Scientist: The target is CRISPR-associated protein Cas2: MAILLLTYDLKAPGRNYEPVFDYIKANYTWCKGAESVWLLETTATTTKVRDDVKALVDDNDIVFVVQITRNWASLNYYCGDWLNKPERKW

The starting design is an 87-residue minibinder: GPDDDAEDRKIIQRYRIGFIRRVRRIRANGGGSELDSPDNVEILIDLFENFIRNRKEKRPDADPAVDAAADALADEMRAALEALRAQ

Backbone model:
Amino acid sequence: MAILLLTYDLKAPGRNYEPVFDYIKANYTWCKGAESVWLLETTATTTKVRDDVKALVDDNDIVFVVQITRNWASLNYYCGDWLNKPERKW
Amino acid sequence: GPDDDAEDRKIIQRYRIGFIRRVRRIRANGGGSELDSPDNVEILIDLFENFIRNRKEKRPDADPAVDAAADALADEMRAALEALRAQ
Repeated sequence: MAILLLTYDLKAPGRNYEPVFDYIKANYTWCKGAESVWLLETTATTTKVRDDVKALVDDNDIVFVVQITRNWASLNYYCGDWLNKPERKW
Repeated sequence: GPDDDAEDRKIIQRYRIGFIRRVRRIRANGGGSELDSPDNVEILIDLFENFIRNRKEKRPDADPAVDAAADALADEMRAALEALRAQ
């Protein structure tokens, strides 16, 4: 298992982002700690997640996916506690 | 439950809308862009079929009419993808 950070910028005003939410909630253990930023606990690759989200977004949208390491730090980030839970398997 | 089926119907409709829009753009502008391509449509269909499979596995007692509607939509999507690739 790894922790992936998924972030996106959906450019269309009033754009429907529910398909991305549907996808994340259906497929991953997740934490949404900031607007447009998700942590995913998964065996899926960054490429697989990027390709799946690419099928759900539109022109000019930005999608970025990165595997994080335990070398992280935060201020007021809700998902910091989620990362520290003993059930995280990374 | 009935609330779960109502939510699943909303998810199915969101896939339908996204699929229709993508296919229309490919037909209007060609399938040569990264987002507007038959391969990207195939990924969308794969995600929808995975949703259907997960629903059946996790909620085998859910309303079979929802399953039937979702299966019919997936069949339509696959036929449309085949048609796009034949051009």

Where do they meet?

Colleague: The binder's first two helices and their connecting loop face two target helices, one bearing Glu18, Pro19, Asp22 and Tyr23, the other Asp51, Asp52, Lys54, Ala55 and Leu56. A target loop adds Val57, Asp58 and Asp59. All structures and binding effects here, however plausible, are computed rather than measured.

Scientist: Binder Lys58, in helix 2, grazes target Ala26. Does Lys58Ala enhance affinity over the starting design?

Colleague: No, predicted affinity is greatly diminished. No reliable pose emerges, and that faint contact doesn't explain why.

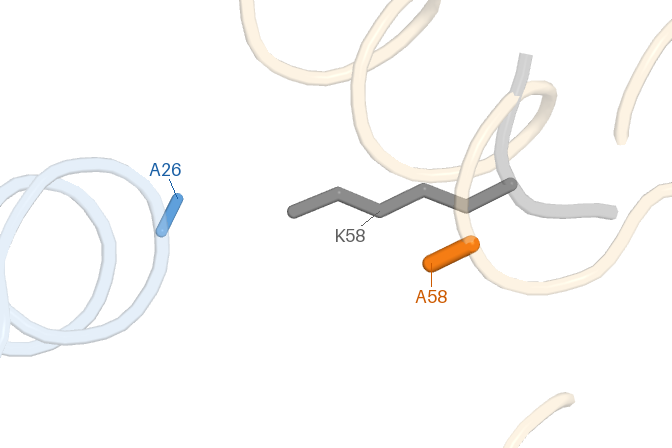
Lys58Ala near target Ala26, with the old side chain gray, the new one orange and target residues blue. In every panel, a dashed line is a polar contact in that particular model; some don't hold up in repeat predictions, and the text doesn't count them.

Scientist: Binder Ile43, in helix 2, rests against target Asp51 and Ala55. How would Ile43Val compare?

Colleague: Much lower predicted affinity, with no dependable pose. Perhaps valine gives up packing and offers nothing in return.

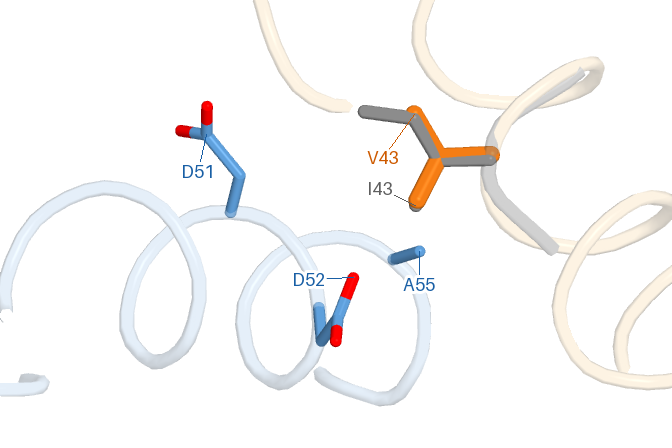
Ile43Val beside target Asp51, Asp52 and Ala55.

Scientist: In binder helix 2, Leu44 brushes target Ala55 and Leu56, and Asn54 brushes target Ala26 and Asn27. Is Leu44Val with Asn54Phe better, worse or a tie?

Colleague: Far worse, as modelled. The binder cannot be placed reliably, and either change could be responsible.

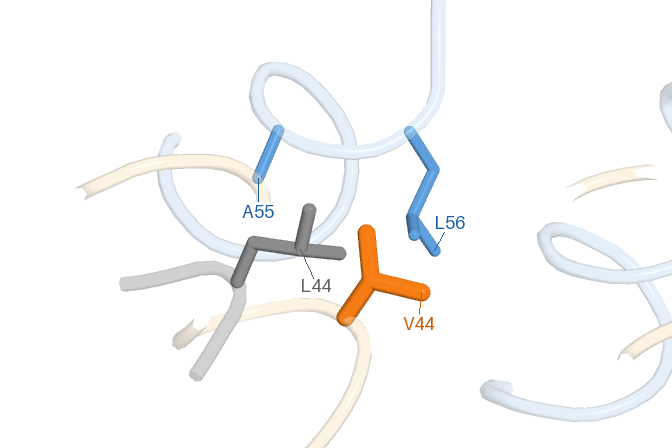
Leu44Val beside target Ala55 and Leu56.

Scientist: If Ile43Leu replaces the isoleucine against target Asp51 and Ala55, does the binder hold on differently?

Colleague: Yes, it is predicted to lose much of its hold, and its pose is uncertain. Leucine's different branching may fit poorly.

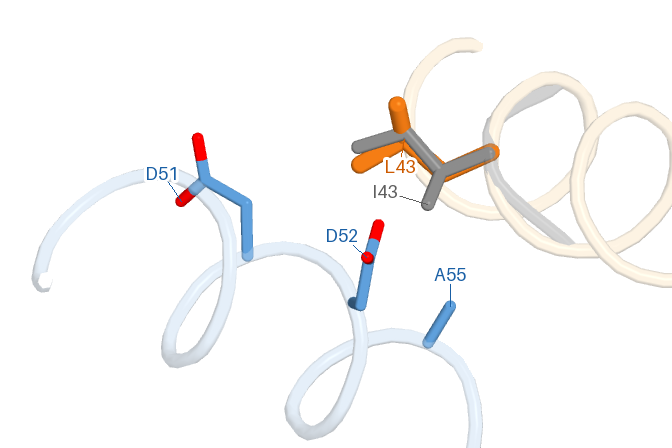
Ile43Leu, overlaid on the earlier design's pose, near target Asp51, Asp52 and Ala55.

Scientist: Does Leu44Phe with Asn54His, altering those light contacts with target Ala55, Leu56, Ala26 and Asn27, enhance affinity?

Colleague: No, computed affinity falls sharply, with no convincing pose. Either ring might crowd its surroundings.

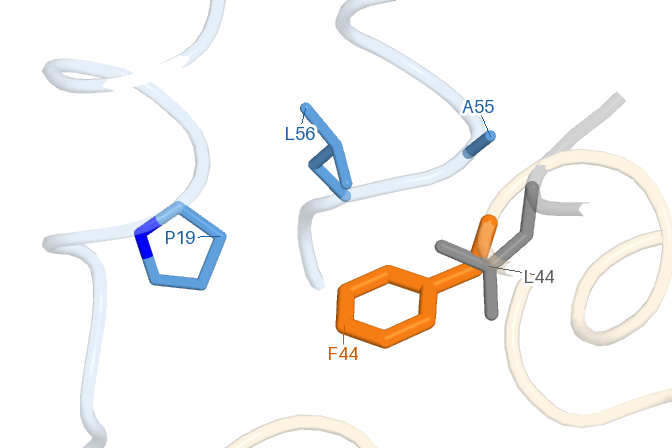
Leu44Phe near target Pro19, Ala55 and Leu56.

Scientist: Imagine only Ile43Thr, again where isoleucine meets target Asp51 and Ala55. How would affinity compare?

Colleague: Much higher, the prediction says, making this the best design so far. Threonine keeps the Ala55 contact and no longer presses on Asp51. Since similarly sized valine fares badly, the hydroxyl probably matters, suiting this acidic neighborhood better than a methyl group.

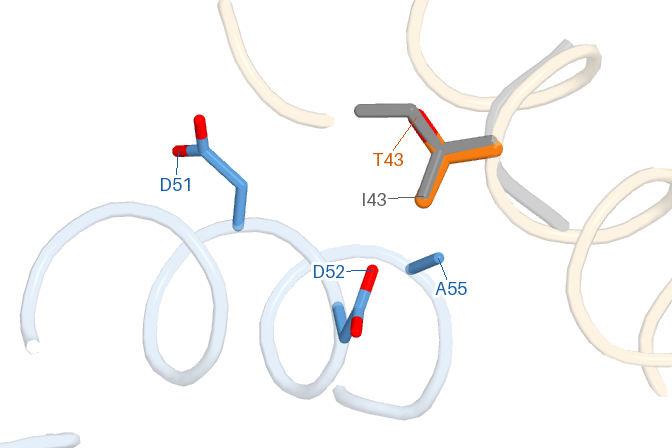
Ile43Thr beside target Asp51, Asp52 and Ala55.

Scientist: With Thr43 carried forward, binder Arg25 in helix 1 forms a salt bridge with target Asp59. Is Arg25Phe better, worse or a tie?

Colleague: Far worse in the prediction. Phenylalanine finds no lasting partner, and losing a positive charge beside the acidic loop probably outweighs contacts gained elsewhere.

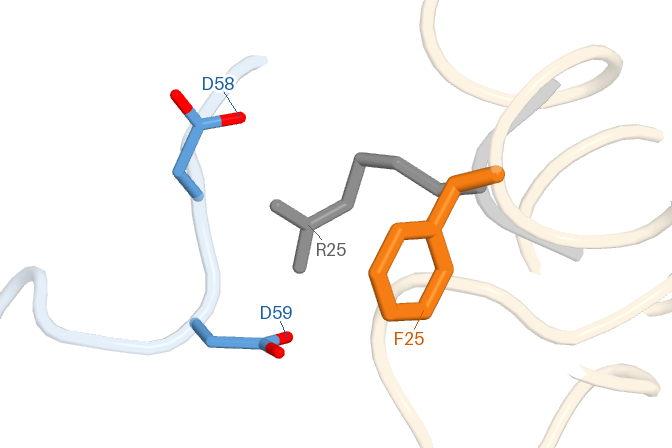
Arg25Phe near target Asp58 and Asp59.

Scientist: Binder Gly18, in helix 1, has no stable contact, while Leu35, in the loop, lies against target Lys54, Val57 and Asp58. Does Gly18Val with Leu35Phe alter the hold?

Colleague: Yes, it is predicted to hold on better, becoming the best design so far. Phe35 keeps those contacts and adds target Asp59, while Val18 skims target Asn16, Ala55 and Leu56. Binder Tyr15 settles against target Pro19 and Leu56, though binder Arg14 loses its salt bridge to target Asp22. Fuller packing may explain the gain, but neither change can be credited alone.

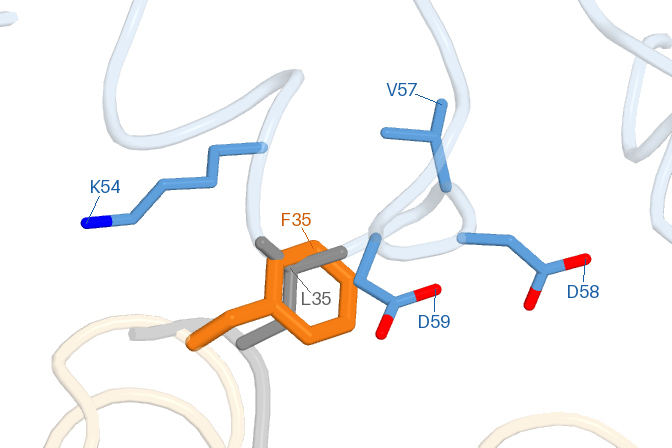
Leu35Phe beside target Lys54, Val57, Asp58 and Asp59.

Scientist: Both carry forward, then. Binder Leu47, in helix 2, sits against target Tyr23, Asp52 and Leu56, and Ala62, in a binder loop, has no lasting contact. Does Leu47Ile with Ala62Gly enhance affinity?

Colleague: No, predicted affinity is diminished. Ile47 keeps the same partners and Gly62 finds none, but binder Tyr15 loses its packing, suggesting a shifted fit.

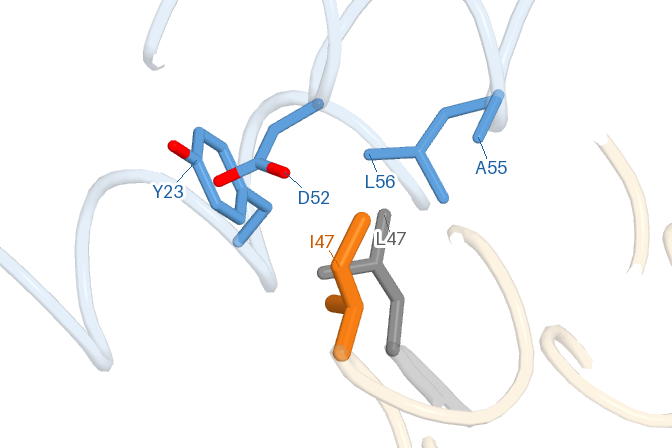
Leu47Ile among target Tyr23, Asp52, Ala55 and Leu56.

Scientist: Glu34, in the binder's loop, forms a salt bridge with target Lys54, and binder Thr43 touches target Ala55. How would Glu34Arg with Thr43Ile compare?

Colleague: Much lower expected affinity. Arg34 has a backbone hydrogen bond to Lys54 instead of the bridge, and Ile43 again presses on target Asp51. Reversing the charge and removing the hydroxyl could both cost.

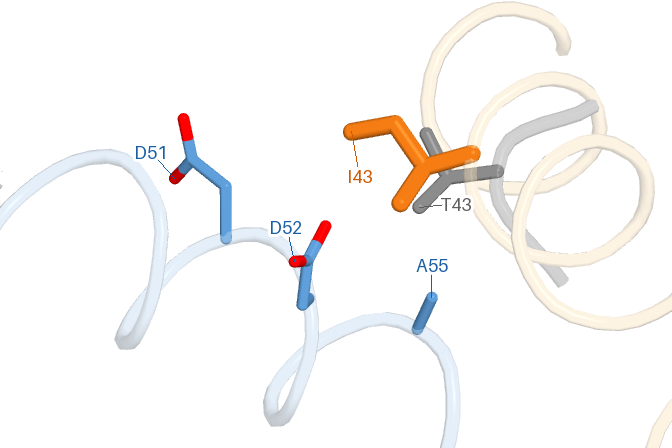
Thr43Ile beside target Asp51, Asp52 and Ala55.

Scientist: Binder Asn54 only just reaches target Ala26. Would you call Asn54Met better, worse or a tie?

Colleague: Worse, by prediction. Methionine sits more firmly against Ala26, but binder Tyr15 loses its packing and binder Arg22 its hydrogen bond to target Ala55's backbone. The local gain may unsettle the wider interface.

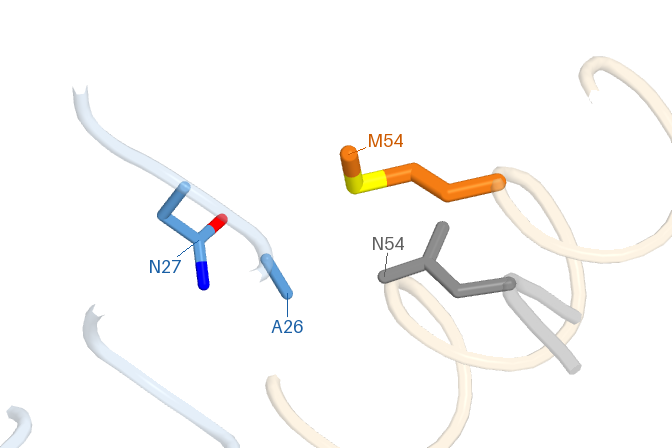
Asn54Met near target Ala26 and Asn27.

Scientist: Binder Phe35 covers target Lys54 and Val57 through Asp59, while binder Leu47 meets target Tyr23, Asp52 and Leu56. Does swapping in Phe35Tyr and Leu47Tyr affect the hold?

Colleague: Yes, the modelled hold weakens greatly, leaving no trustworthy pose. Extra bulk or a buried hydroxyl at either position could be responsible.

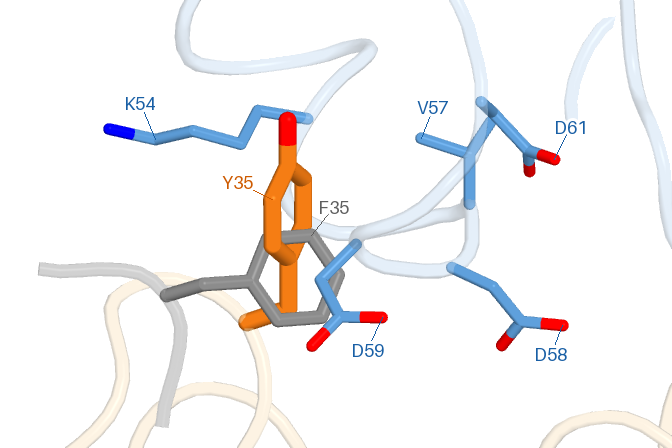
Phe35Tyr near target Lys54, Val57, Asp58 and Asp59.

Scientist: Does Leu47Ile alone, replacing the leucine against target Tyr23, Asp52 and Leu56, enhance affinity?

Colleague: No, computed affinity is diminished even without Ala62Gly. Those partners remain, but binder Tyr15's packing and binder Arg21's salt bridge to target Asp58 disappear. Branching nearer the backbone may alter how the helices sit.

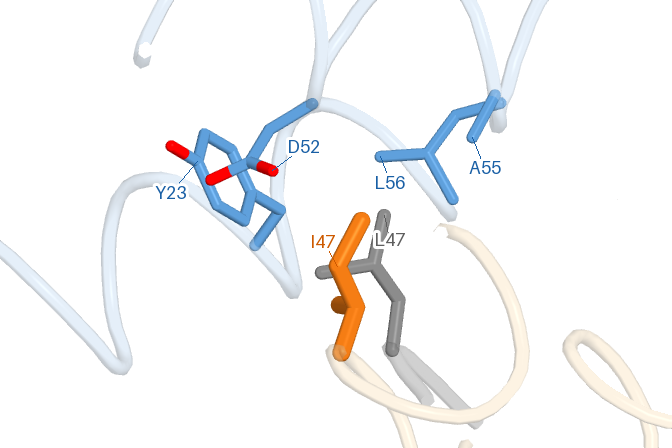
Leu47Ile beside target Tyr23, Asp52, Ala55 and Leu56.

Scientist: Imagine only Arg21Tyr, replacing that helix 1 arginine paired with target Asp58. How would affinity compare?

Colleague: Lower than the best design so far, as predicted. Tyrosine leans on Asp58 and hydrogen-bonds to it, but a neutral group probably cannot replace the charge attraction.

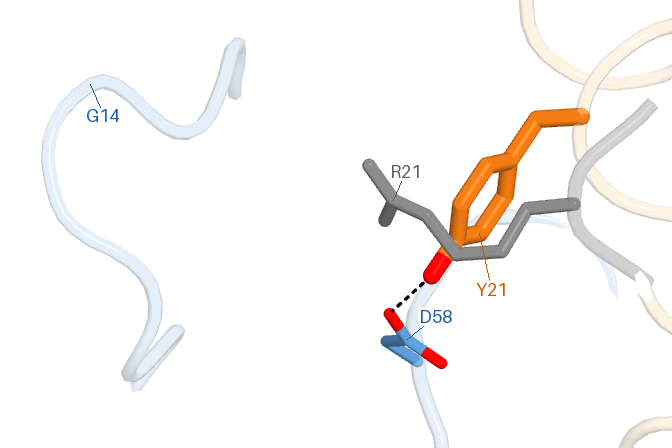
Arg21Tyr near target Gly14 and Asp58.

Scientist: Binder Asn40, in helix 2, rests on target Ala55. Is Asn40Glu better, worse or a tie?

Colleague: Far worse, as computed. Glu40 forms a salt bridge with target Lys54, while binder Glu34 loses its own and Tyr15 its packing. The two glutamates may compete for one lysine.

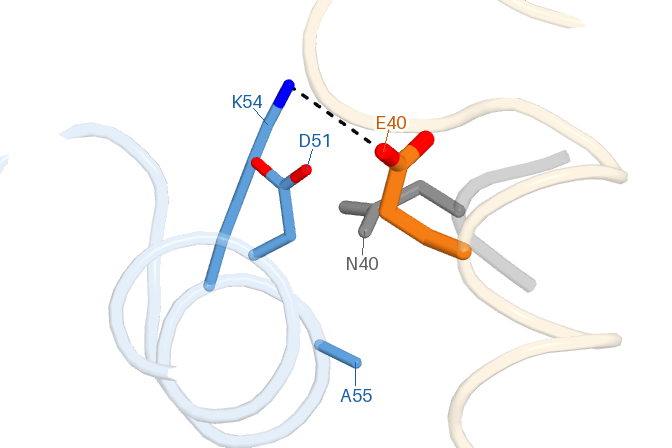
Asn40Glu near target Asp51, Lys54 and Ala55.

Scientist: If Phe35Glu replaces the ring over target Lys54 and Val57 through Asp59, does the binder hold on differently?

Colleague: Yes, it is expected to lose much of its hold, with no settled pose. Glutamate likely sacrifices packing while repelling target Asp58 and Asp59.

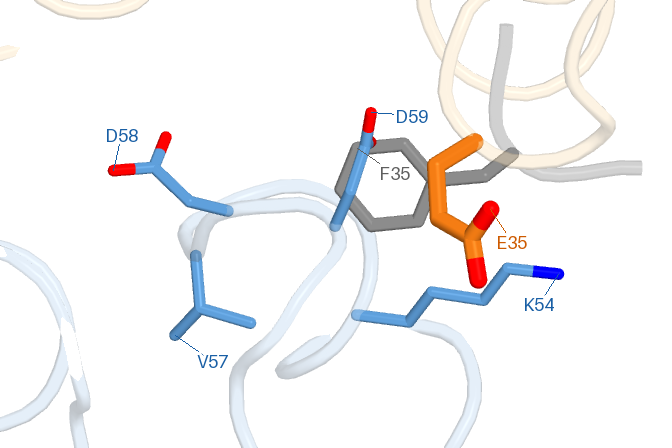
Phe35Glu beside target Lys54, Val57, Asp58 and Asp59.

Scientist: In binder helix 2, Asn40 contacts target Ala55, and Phe51 contacts target Asp22. Does Asn40Tyr with Phe51His enhance affinity?

Colleague: No, predicted affinity drops steeply. Tyr40 meets target Lys54 and Ala55, and His51 still touches Asp22, but binder Ile11 and Tyr15 lose contacts. Either change might displace helix 1.

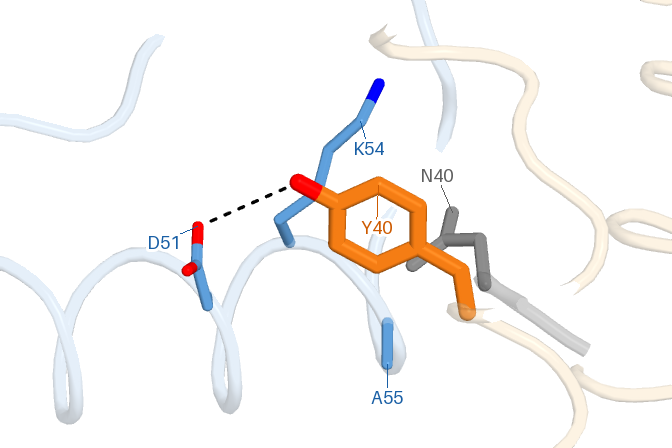
Asn40Tyr near target Asp51, Lys54 and Ala55.

Scientist: Picture only Thr43Leu, replacing the threonine against target Ala55. How would affinity compare?

Colleague: Much lower, as modelled. Leucine touches target Asp51 as well as Ala55, while binder Tyr15 and Arg22 lose packing. A larger, nonpolar side chain again seems ill suited to this acidic edge.

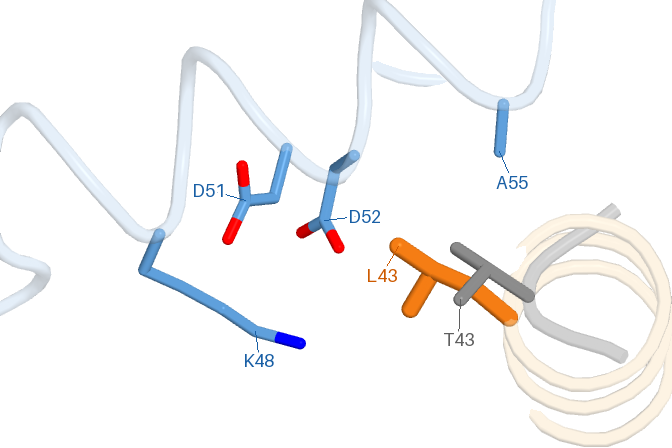
Thr43Leu near target Lys48, Asp51, Asp52 and Ala55.

Scientist: Which design is best overall?

Colleague: The one combining Gly18Val, Leu35Phe and Ile43Thr, predicted to bind far better than the start, with a confidently modelled interface: GPDDDAEDRKIIQRYRIVFIRRVRRIRANGGGSEFDSPDNVETLIDLFENFIRNRKEKRPDADPAVDAAADALADEMRAALEALRAQ

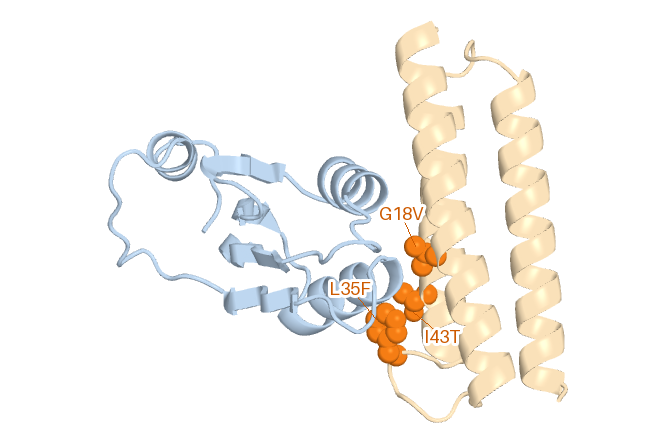
The final complex, with the target pale blue, the binder pale orange and side chains differing from the start as orange spheres.

Scientist: What does this target want from a binder?

Colleague: The predictions favor small, polar threonine at binder position 43, against target Ala55. Around it they favor packing: binder Leu44, Leu47 and Tyr15 around target Leu56, and Phe35, introduced together with Val18, over the target's loop. Tyr15's contacts vanish in many designs predicted to be weaker, though no change tests it directly.

They also favor complementary charges, with binder Lys10 and Arg14 facing target Glu18, binder Arg21 facing target Asp58, and binder Glu34 facing target Lys54, while binder Arg22 hydrogen-bonds to the target's backbone. Keeping the binder's Arg25, Asn40, Asn54 and Lys58 is favored too.

They disfavor valine, isoleucine or leucine at binder position 43, isoleucine at 47, glutamate at 35 or 40, and aromatic rings replacing the arginines at 21 and 25. A new local contact is a doubtful gain when others are lost across the interface.